Edits to a minibinder against a DUF4369 domain-containing protein

The target was a DUF4369 domain-containing protein: MRKIIFIILILAGSLPADAQGPSRKWFEGRVYHTSGEIFDGLVSWAPPRKGEYEDGDMVLYRADERSEVFPIPYYKVKSFIMGDDSITVSHNVLFKNSPFMTVLLDNPTKLYTNKVMKNGIPLMINTGGFTGGFGMGVGVGTSVGGGVKKTYYYGSSPDNVTKLEKKQFIEVMSTLLADKPEVVAKIKDKTFRYGDIEDLLTFYRTGQMPKRSYDY

The starting binder was: SLLHFDDPEFNRALAAVMRKVMRIWRRYKYEWGVKGPVSEAVLERVLKDLLSPEELAVLEEVPRRL

A model of the two together, with the target as the first chain:
Amino acid sequence: MRKIIFIILILAGSLPADAQGPSRKWFEGRVYHTSGEIFDGLVSWAPPRKGEYEDGDMVLYRADERSEVFPIPYYKVKSFIMGDDSITVSHNVLFKNSPFMTVLLDNPTKLYTNKVMKNGIPLMINTGGFTGGFGMGVGVGTSVGGGVKKTYYYGSSPDNVTKLEKKQFIEVMSTLLADKPEVVAKIKDKTFRYGDIEDLLTFYRTGQMPKRSYDY
Amino acid sequence: SLLHFDDPEFNRALAAVMRKVMRIWRRYKYEWGVKGPVSEAVLERVLKDLLSPEELAVLEEVPRRL
């Protein structure tokens, strides 16, 4: 093994240093490996782009900002935590190109979102104050398409899910959240609709109605 | 190439494994923006995670054929 590792290191060092992609975002988190090993530190993952990845999706890990980065392929990930997000893995063929799913609800019937990066002509500059500060007008006035497409699924496990369609929203969500009748009432009176799933889940978790100023 | 053996089936299997490893390292450099050299410890872990038991067996056979 050592002679092969040494040869691979030489070959990897010979790759051209071409144009680089944008800097990745890193979050405090944890990766649970299928071996039972736990990687606590910094993680990086983004929804995959449309299309097929030959070797599949991966989460990046490093122990801290000074540590080496290494990838963990989806088939070696049991689950991972990235900031406030809990992410699990589906081995269902439906998710061959996007096997990582965010866990939105861990009730007896579970709710997940599957995320993919949509194609667009991005003027989608992060308009928050960290890059331009007060000069943030560069991207704000010209925000365009692109971004993350979310599709919602419910079921017993990441491998056994049904797509949540708009026509089933009231019935499915009322069943999923049945332990809180106040929440169910706001589903049935259409305070929360299909497009409001994440606001609904915030209300379910916290009892606080979300701000509605952007609903108009 | 440096790793050419008197076994066409083994050579084909080894070439396939090496192409997979090089493909992942290209993503490592160009999509993930990882800087600097890669240590032997990190490479060994990546190979253990990346490769199937069959692919690992191909790599482990190389020293025995040298």

All structures and outcomes here were computed, by comparing predicted complexes, and none was measured.

The first trial, P63D in the binder's third helix, was predicted to stabilize the complex. The proline had made no consistent contact, whereas the aspartate hydrogen-bonded to the backbone of target M1, R2, K3 and I4 and rested against M1 and K3. A helix begins there, and a carboxylate suits the free amide groups of a first turn, so the gain probably came from capping it. This variant became the parent, the best design so far and the base for further edits.

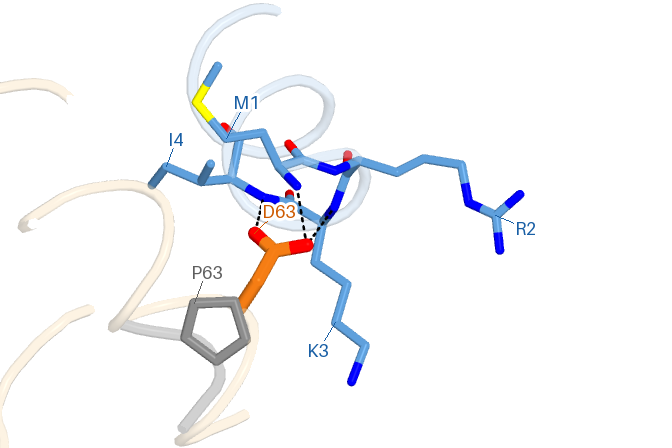
P63D beside target M1, R2, K3 and I4, with the old side chain in gray, the new one in orange and target residues in blue. Here and below, any dashes link polar atoms that lie close in one sampled model; a bond that most other predictions lack is treated as absent in the text.

L56V, also in the third helix, was predicted to diminish binding and was not kept. The leucine had lain against target M1, which the shorter valine hardly reached, suggesting that length mattered here. Farther away, binder Y30 lost its hydrogen bond to the backbone of target P16.

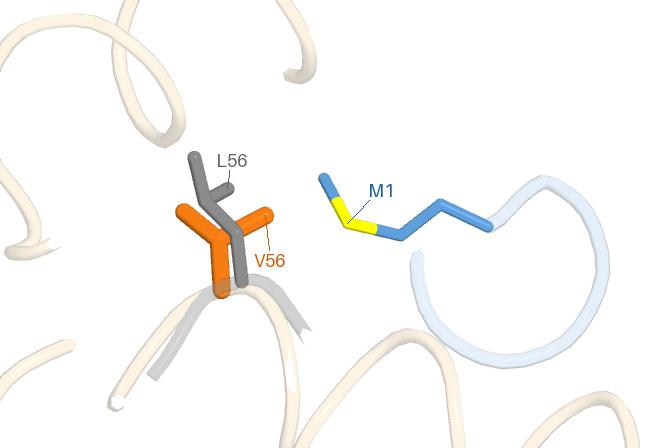
L56V next to target M1.

With W25L, in the first helix, predicted binding was essentially unchanged, and the parent stayed. The tryptophan had covered target A12 and L15, while the leucine met only A12. In this setting the large ring seemed dispensable.

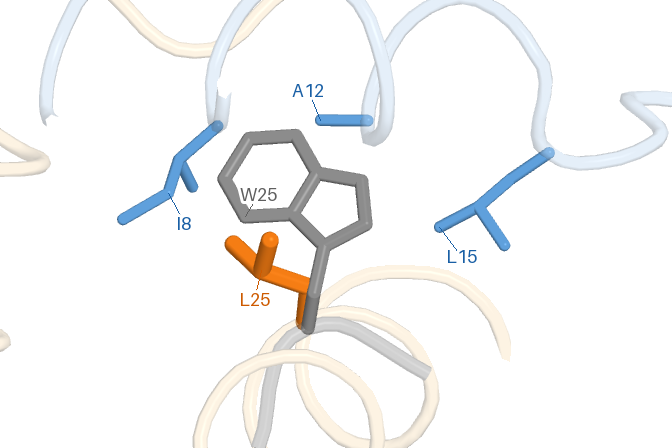
W25L with target I8, A12 and L15.

V46I+V62M, in the second and third helices, was predicted to destabilize the complex and was dropped. The isoleucine kept the valine's contact with target P71 and added F70, but the methionine only grazed target I4, where V62 had been seated. Either larger side chain could have fitted poorly, and the trial did not separate them.

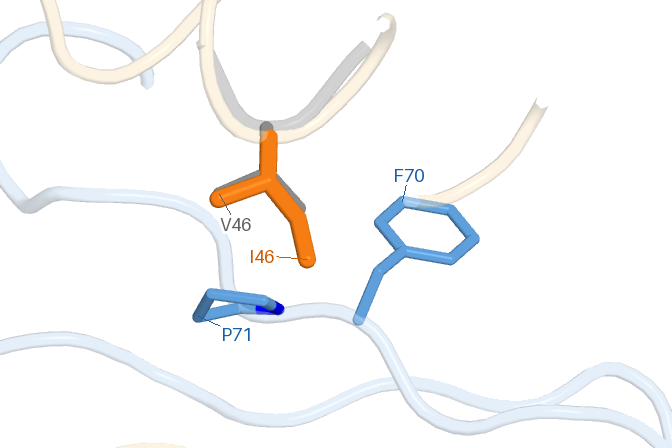
V46I with target F70 and P71.

For W25L+E31A, both in the first helix, the prediction was diminished binding, so the parent stood. L25 again met target A12 without L15. E31 had been at the fringe of target R24 and Y53, and A31 hydrogen-bonded to R24 through its backbone. Since W25L alone had been neutral, the cost seemed to lie with E31A or the combination, perhaps because a negative charge near R24 was removed.

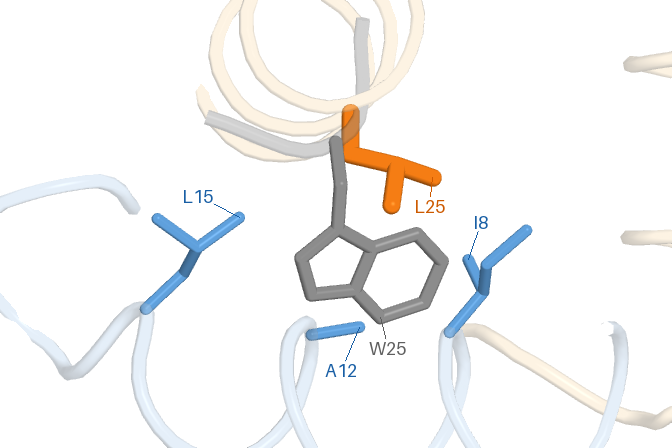
The W25L edit of this pair, with target I8, A12 and L15.

R23K, in the first helix, was predicted to destabilize the complex and was set aside. The arginine had lain along target E54 and formed salt bridges with both E54 and D55. Lysine kept only the bridge to E54. The charge was the same, but the broad guanidinium group was probably better shaped to span neighbouring acids.

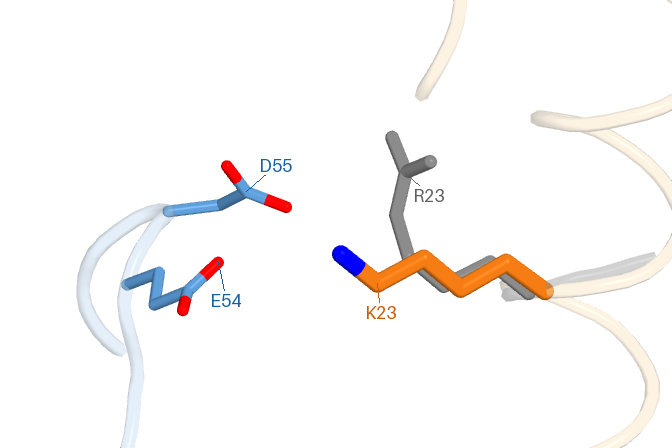
R23K facing target E54 and D55.

R23F+Y30F, in the same helix, was predicted to diminish binding greatly and was discarded. The binder could no longer be placed reliably, so only the old contacts offered clues. Phenylalanine at 23 could not replace the salt bridges to target E54 and D55, and at 30 it lacked the hydroxyl that had bonded to the backbone of target P16. Either loss may have contributed.

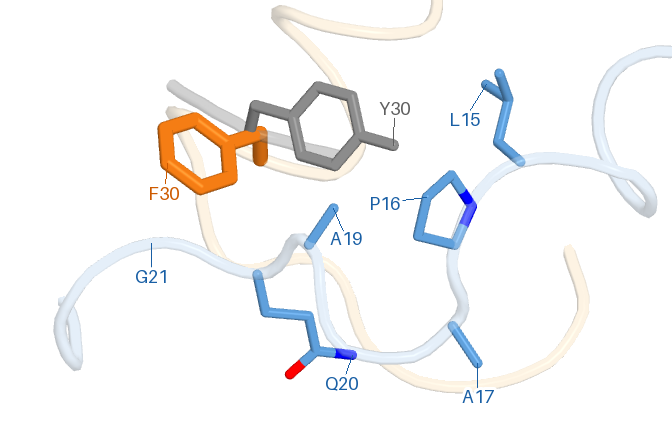
Y30F with target L15, P16, A17, A19, Q20 and G21.

K20L+L50K, in the first and second helices, was predicted to destabilize the complex severely, and neither edit was kept. Again the binder's position was uncertain. K20 had only brushed target D55, while L50 had nestled against target M58 and P73. Putting a charge on that nonpolar patch was the likelier problem, although it was not tested alone.

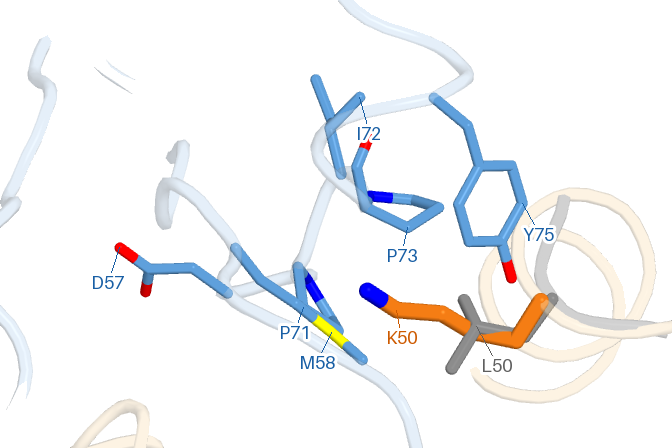
L50K, with the variant laid onto the parent's pose, among target M58, P71, P73 and Y75.

L50F+E60V, in the second and third helices, was predicted to boost binding and became the parent. The phenylalanine retained the leucine's contacts with target M58 and P73 and its backbone hydrogen bond to Y75, and it also reached P71. Position 60 touched target M1 as either residue. Nearby, the backbones of binder K48 and D49 gained hydrogen bonds to target K76. Aromatic rings sit well against prolines, which made F50 a plausible contributor, but the gain belonged to the pair.

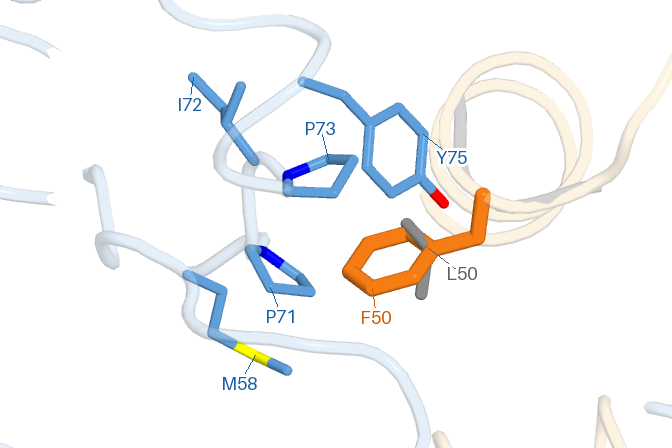
L50F among target M58, P71, I72, P73 and Y75.

E44K+V60W, again in the second and third helices, left predicted stability about where it was and was not adopted. Position 44 leaned on target I5 with either charge. The tryptophan traded the valine's contact with target M1 for R2, I4 and I5, while binder D63 lost its hydrogen bonds to the backbone of M1 and R2. The added packing may have been offset by a poorer helix cap.

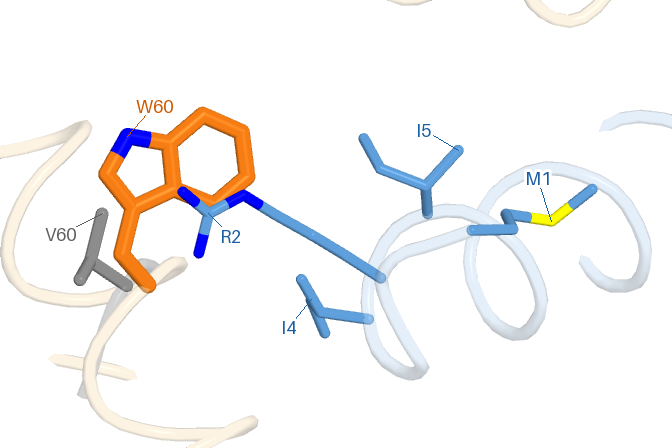
V60W with target M1, R2, I4 and I5.

L47R, in the second helix, was predicted to diminish binding, so the leucine stayed. It had only lightly touched target I5 and I8, and the arginine found no lasting partner. Those sparse contacts explained little, though a charge was probably unwelcome beside the hydrophobic face of the target helix.

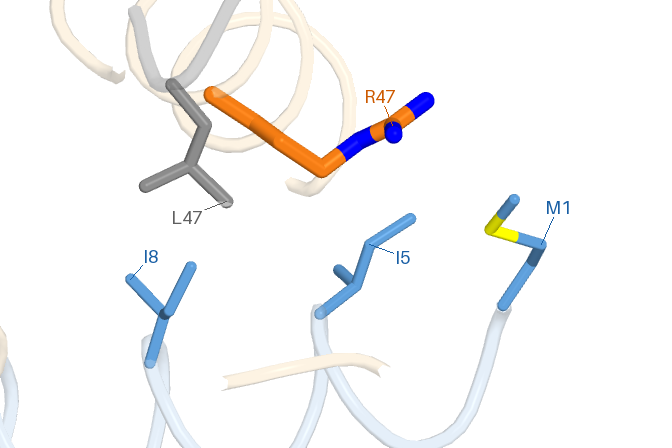
L47R near target M1, I5 and I8.

R45P, in the same helix, was predicted to destabilize the complex greatly and was rejected. The arginine had formed a salt bridge with target E37 and lain against F39 and F70. Proline kept only F70, and the backbone hydrogen bonds from binder S39 to target E68 and from binder K48 to target K76 disappeared. Besides removing the charge, proline may have distorted the helix, since it has no amide hydrogen to donate.

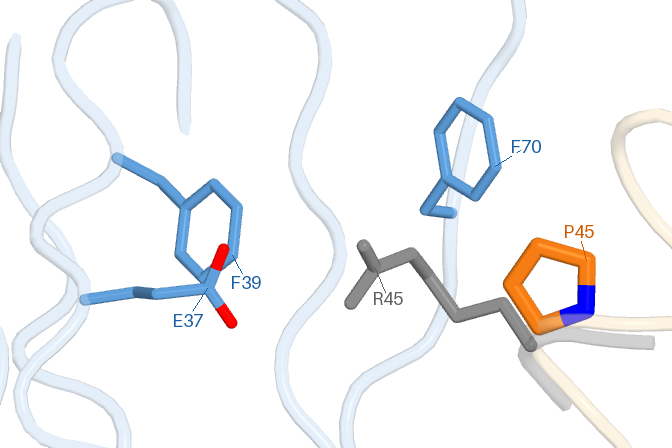
R45P with target E37, F39 and F70.

R27Y+R45V, in the first and second helices, was predicted to diminish binding sharply, leaving the parent in place. R27 had contacted target Y53 and M58 and hydrogen-bonded to the backbone of G56. The tyrosine lay against E52 and Y53 and made no such bond. Valine at 45, like proline, retained only target F70. That shared loss suggested that the arginine's reach to E37 and F39 mattered, though R27Y may also have been costly.

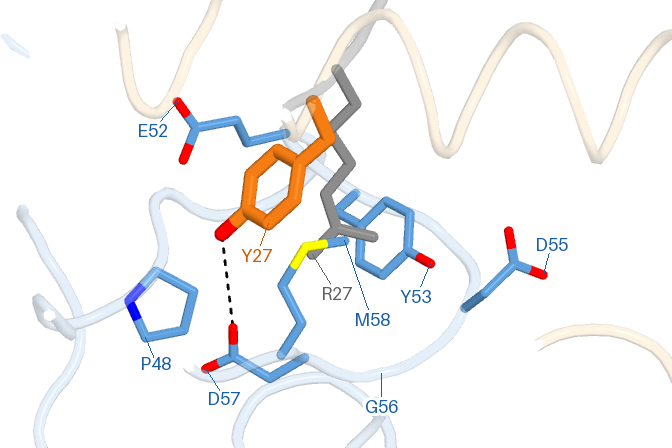
R27Y with target E52, Y53, G56 and M58.

W32A+V60E, in the first and third helices, was predicted to stabilize the complex and was carried forward. The tryptophan had contacted target R24, M58 and L60, whereas the alanine sat against V69. Position 60 returned to its starting glutamate and still touched target M1. Binder E31 gained packing and a hydrogen bond with target Y53, and binder M22 reached target A12. Removing the bulky ring may have let the first helix settle differently, but neither edit was tried alone.

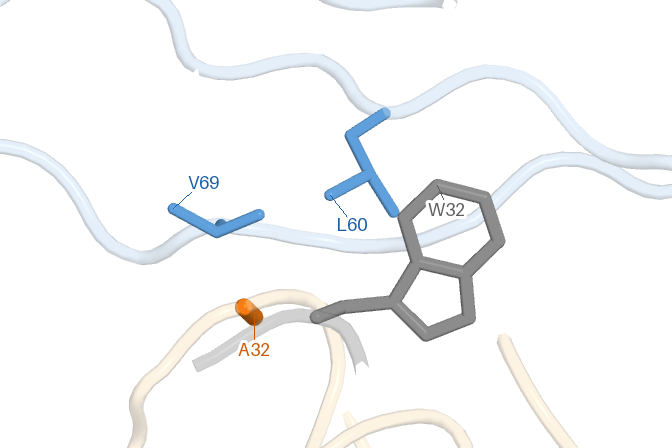
W32A, with the old binder laid onto the new pose, beside target L60 and V69.

With K29V+V46N, in the first and second helices, the complex was predicted to be destabilized, and the parent was retained. K29 had scarcely met target A12, and V29 had no regular contact. N46 still lay against target P71, as the valine had. A polar amide on that nonpolar ring could have paid for shedding water without a compensating bond. Binder Y30 also lost its contacts with target Q20 and G21, so the cost could have arisen at either site.

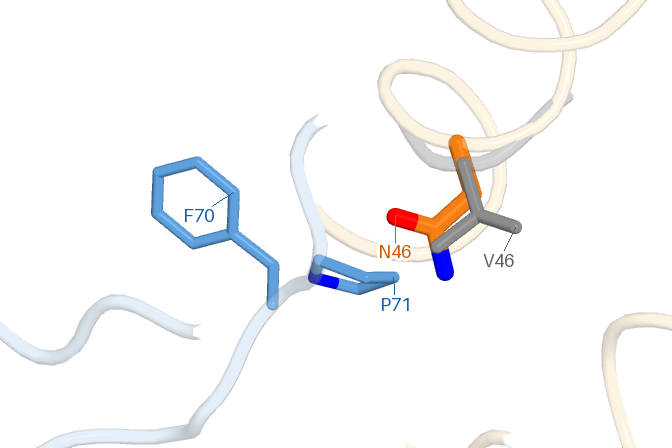
V46N beside target F70 and P71.

R26F+E40S, in those same helices, was predicted to diminish binding and went no further. R26 had skimmed target L15 and D18, and the phenylalanine engaged nothing consistently. E40 had rested on target I5, while serine came only to the edge of I5 and L9. The glutamate's methylene groups may have supplied useful packing, though the loss could not be assigned to one edit.

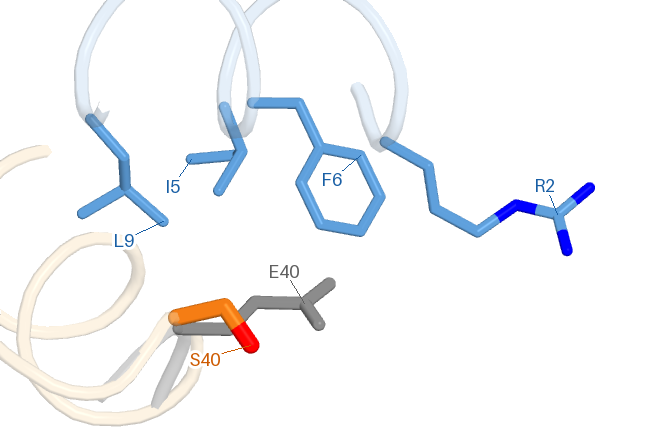
E40S with target R2, I5, F6 and L9.

W25L, tried on the current parent, was predicted to boost binding and was kept. The tryptophan had rested on target A12, and the leucine made only glancing contact with I8, A12 and L15, so its own contacts did not explain the gain. Elsewhere, binder K29, E40 and A41 picked up target L15, L9 and F70, respectively, while some other contacts lapsed. The same edit had been neutral before L50F and W32A were present, suggesting that a smaller side chain helped only once the surrounding interface had changed.

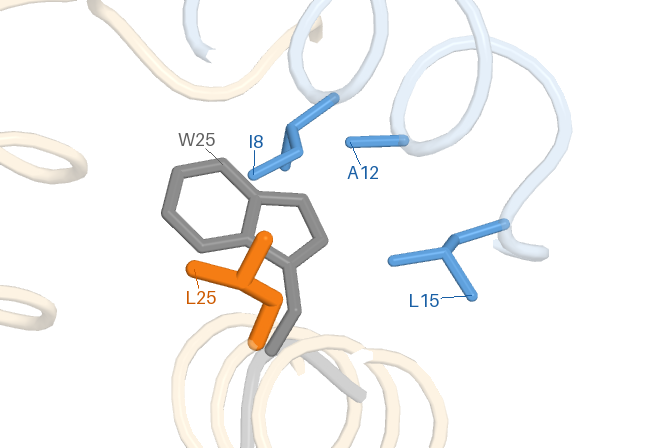
W25L on this parent, with target I8, A12 and L15.

The best design overall was therefore W25L+W32A+L50F+P63D, which had a confidently modelled interface and was predicted to form a far more stable complex than the start: SLLHFDDPEFNRALAAVMRKVMRILRRYKYEAGVKGPVSEAVLERVLKDFLSPEELAVLEEVDRRL

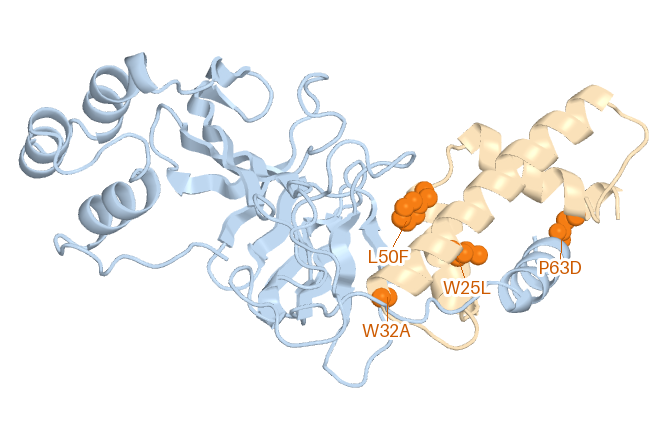
The whole final complex, with the target in pale blue, the binder in pale orange and the side chains that differ from the start as orange spheres.

Taken together, the predictions favored a binder that both capped and covered the target's N-terminal helix. Aspartate at binder position 63 supplied the cap, while nonpolar binder residues M18, V21, M22, L43, L59 and V62 covered target I4, I5, I8, L9, L11 and L15. Nearby on the binder, leucine was preferred to arginine at 47 and to valine at 56. Against the target's acidic patches, the predictions favored arginines, with binder R23 spanning E54 and D55, and binder R45 pairing with E37 while lying on F39 and F70. The best design also kept R27, bonded to the backbone of target G56.

On the less direct evidence of paired edits, the target surface around P71 and P73 was best matched by nonpolar side chains, valine at binder position 46 and phenylalanine at 50, and target R24 by glutamate at 31. Extra bulk was not reliably rewarded, since the best design had leucine and alanine in place of the tryptophans at 25 and 32. The predictions argued against charged or polar groups on the hydrophobic patches, proline within the second helix, and shortening or removing the arginines that reached the target's acids.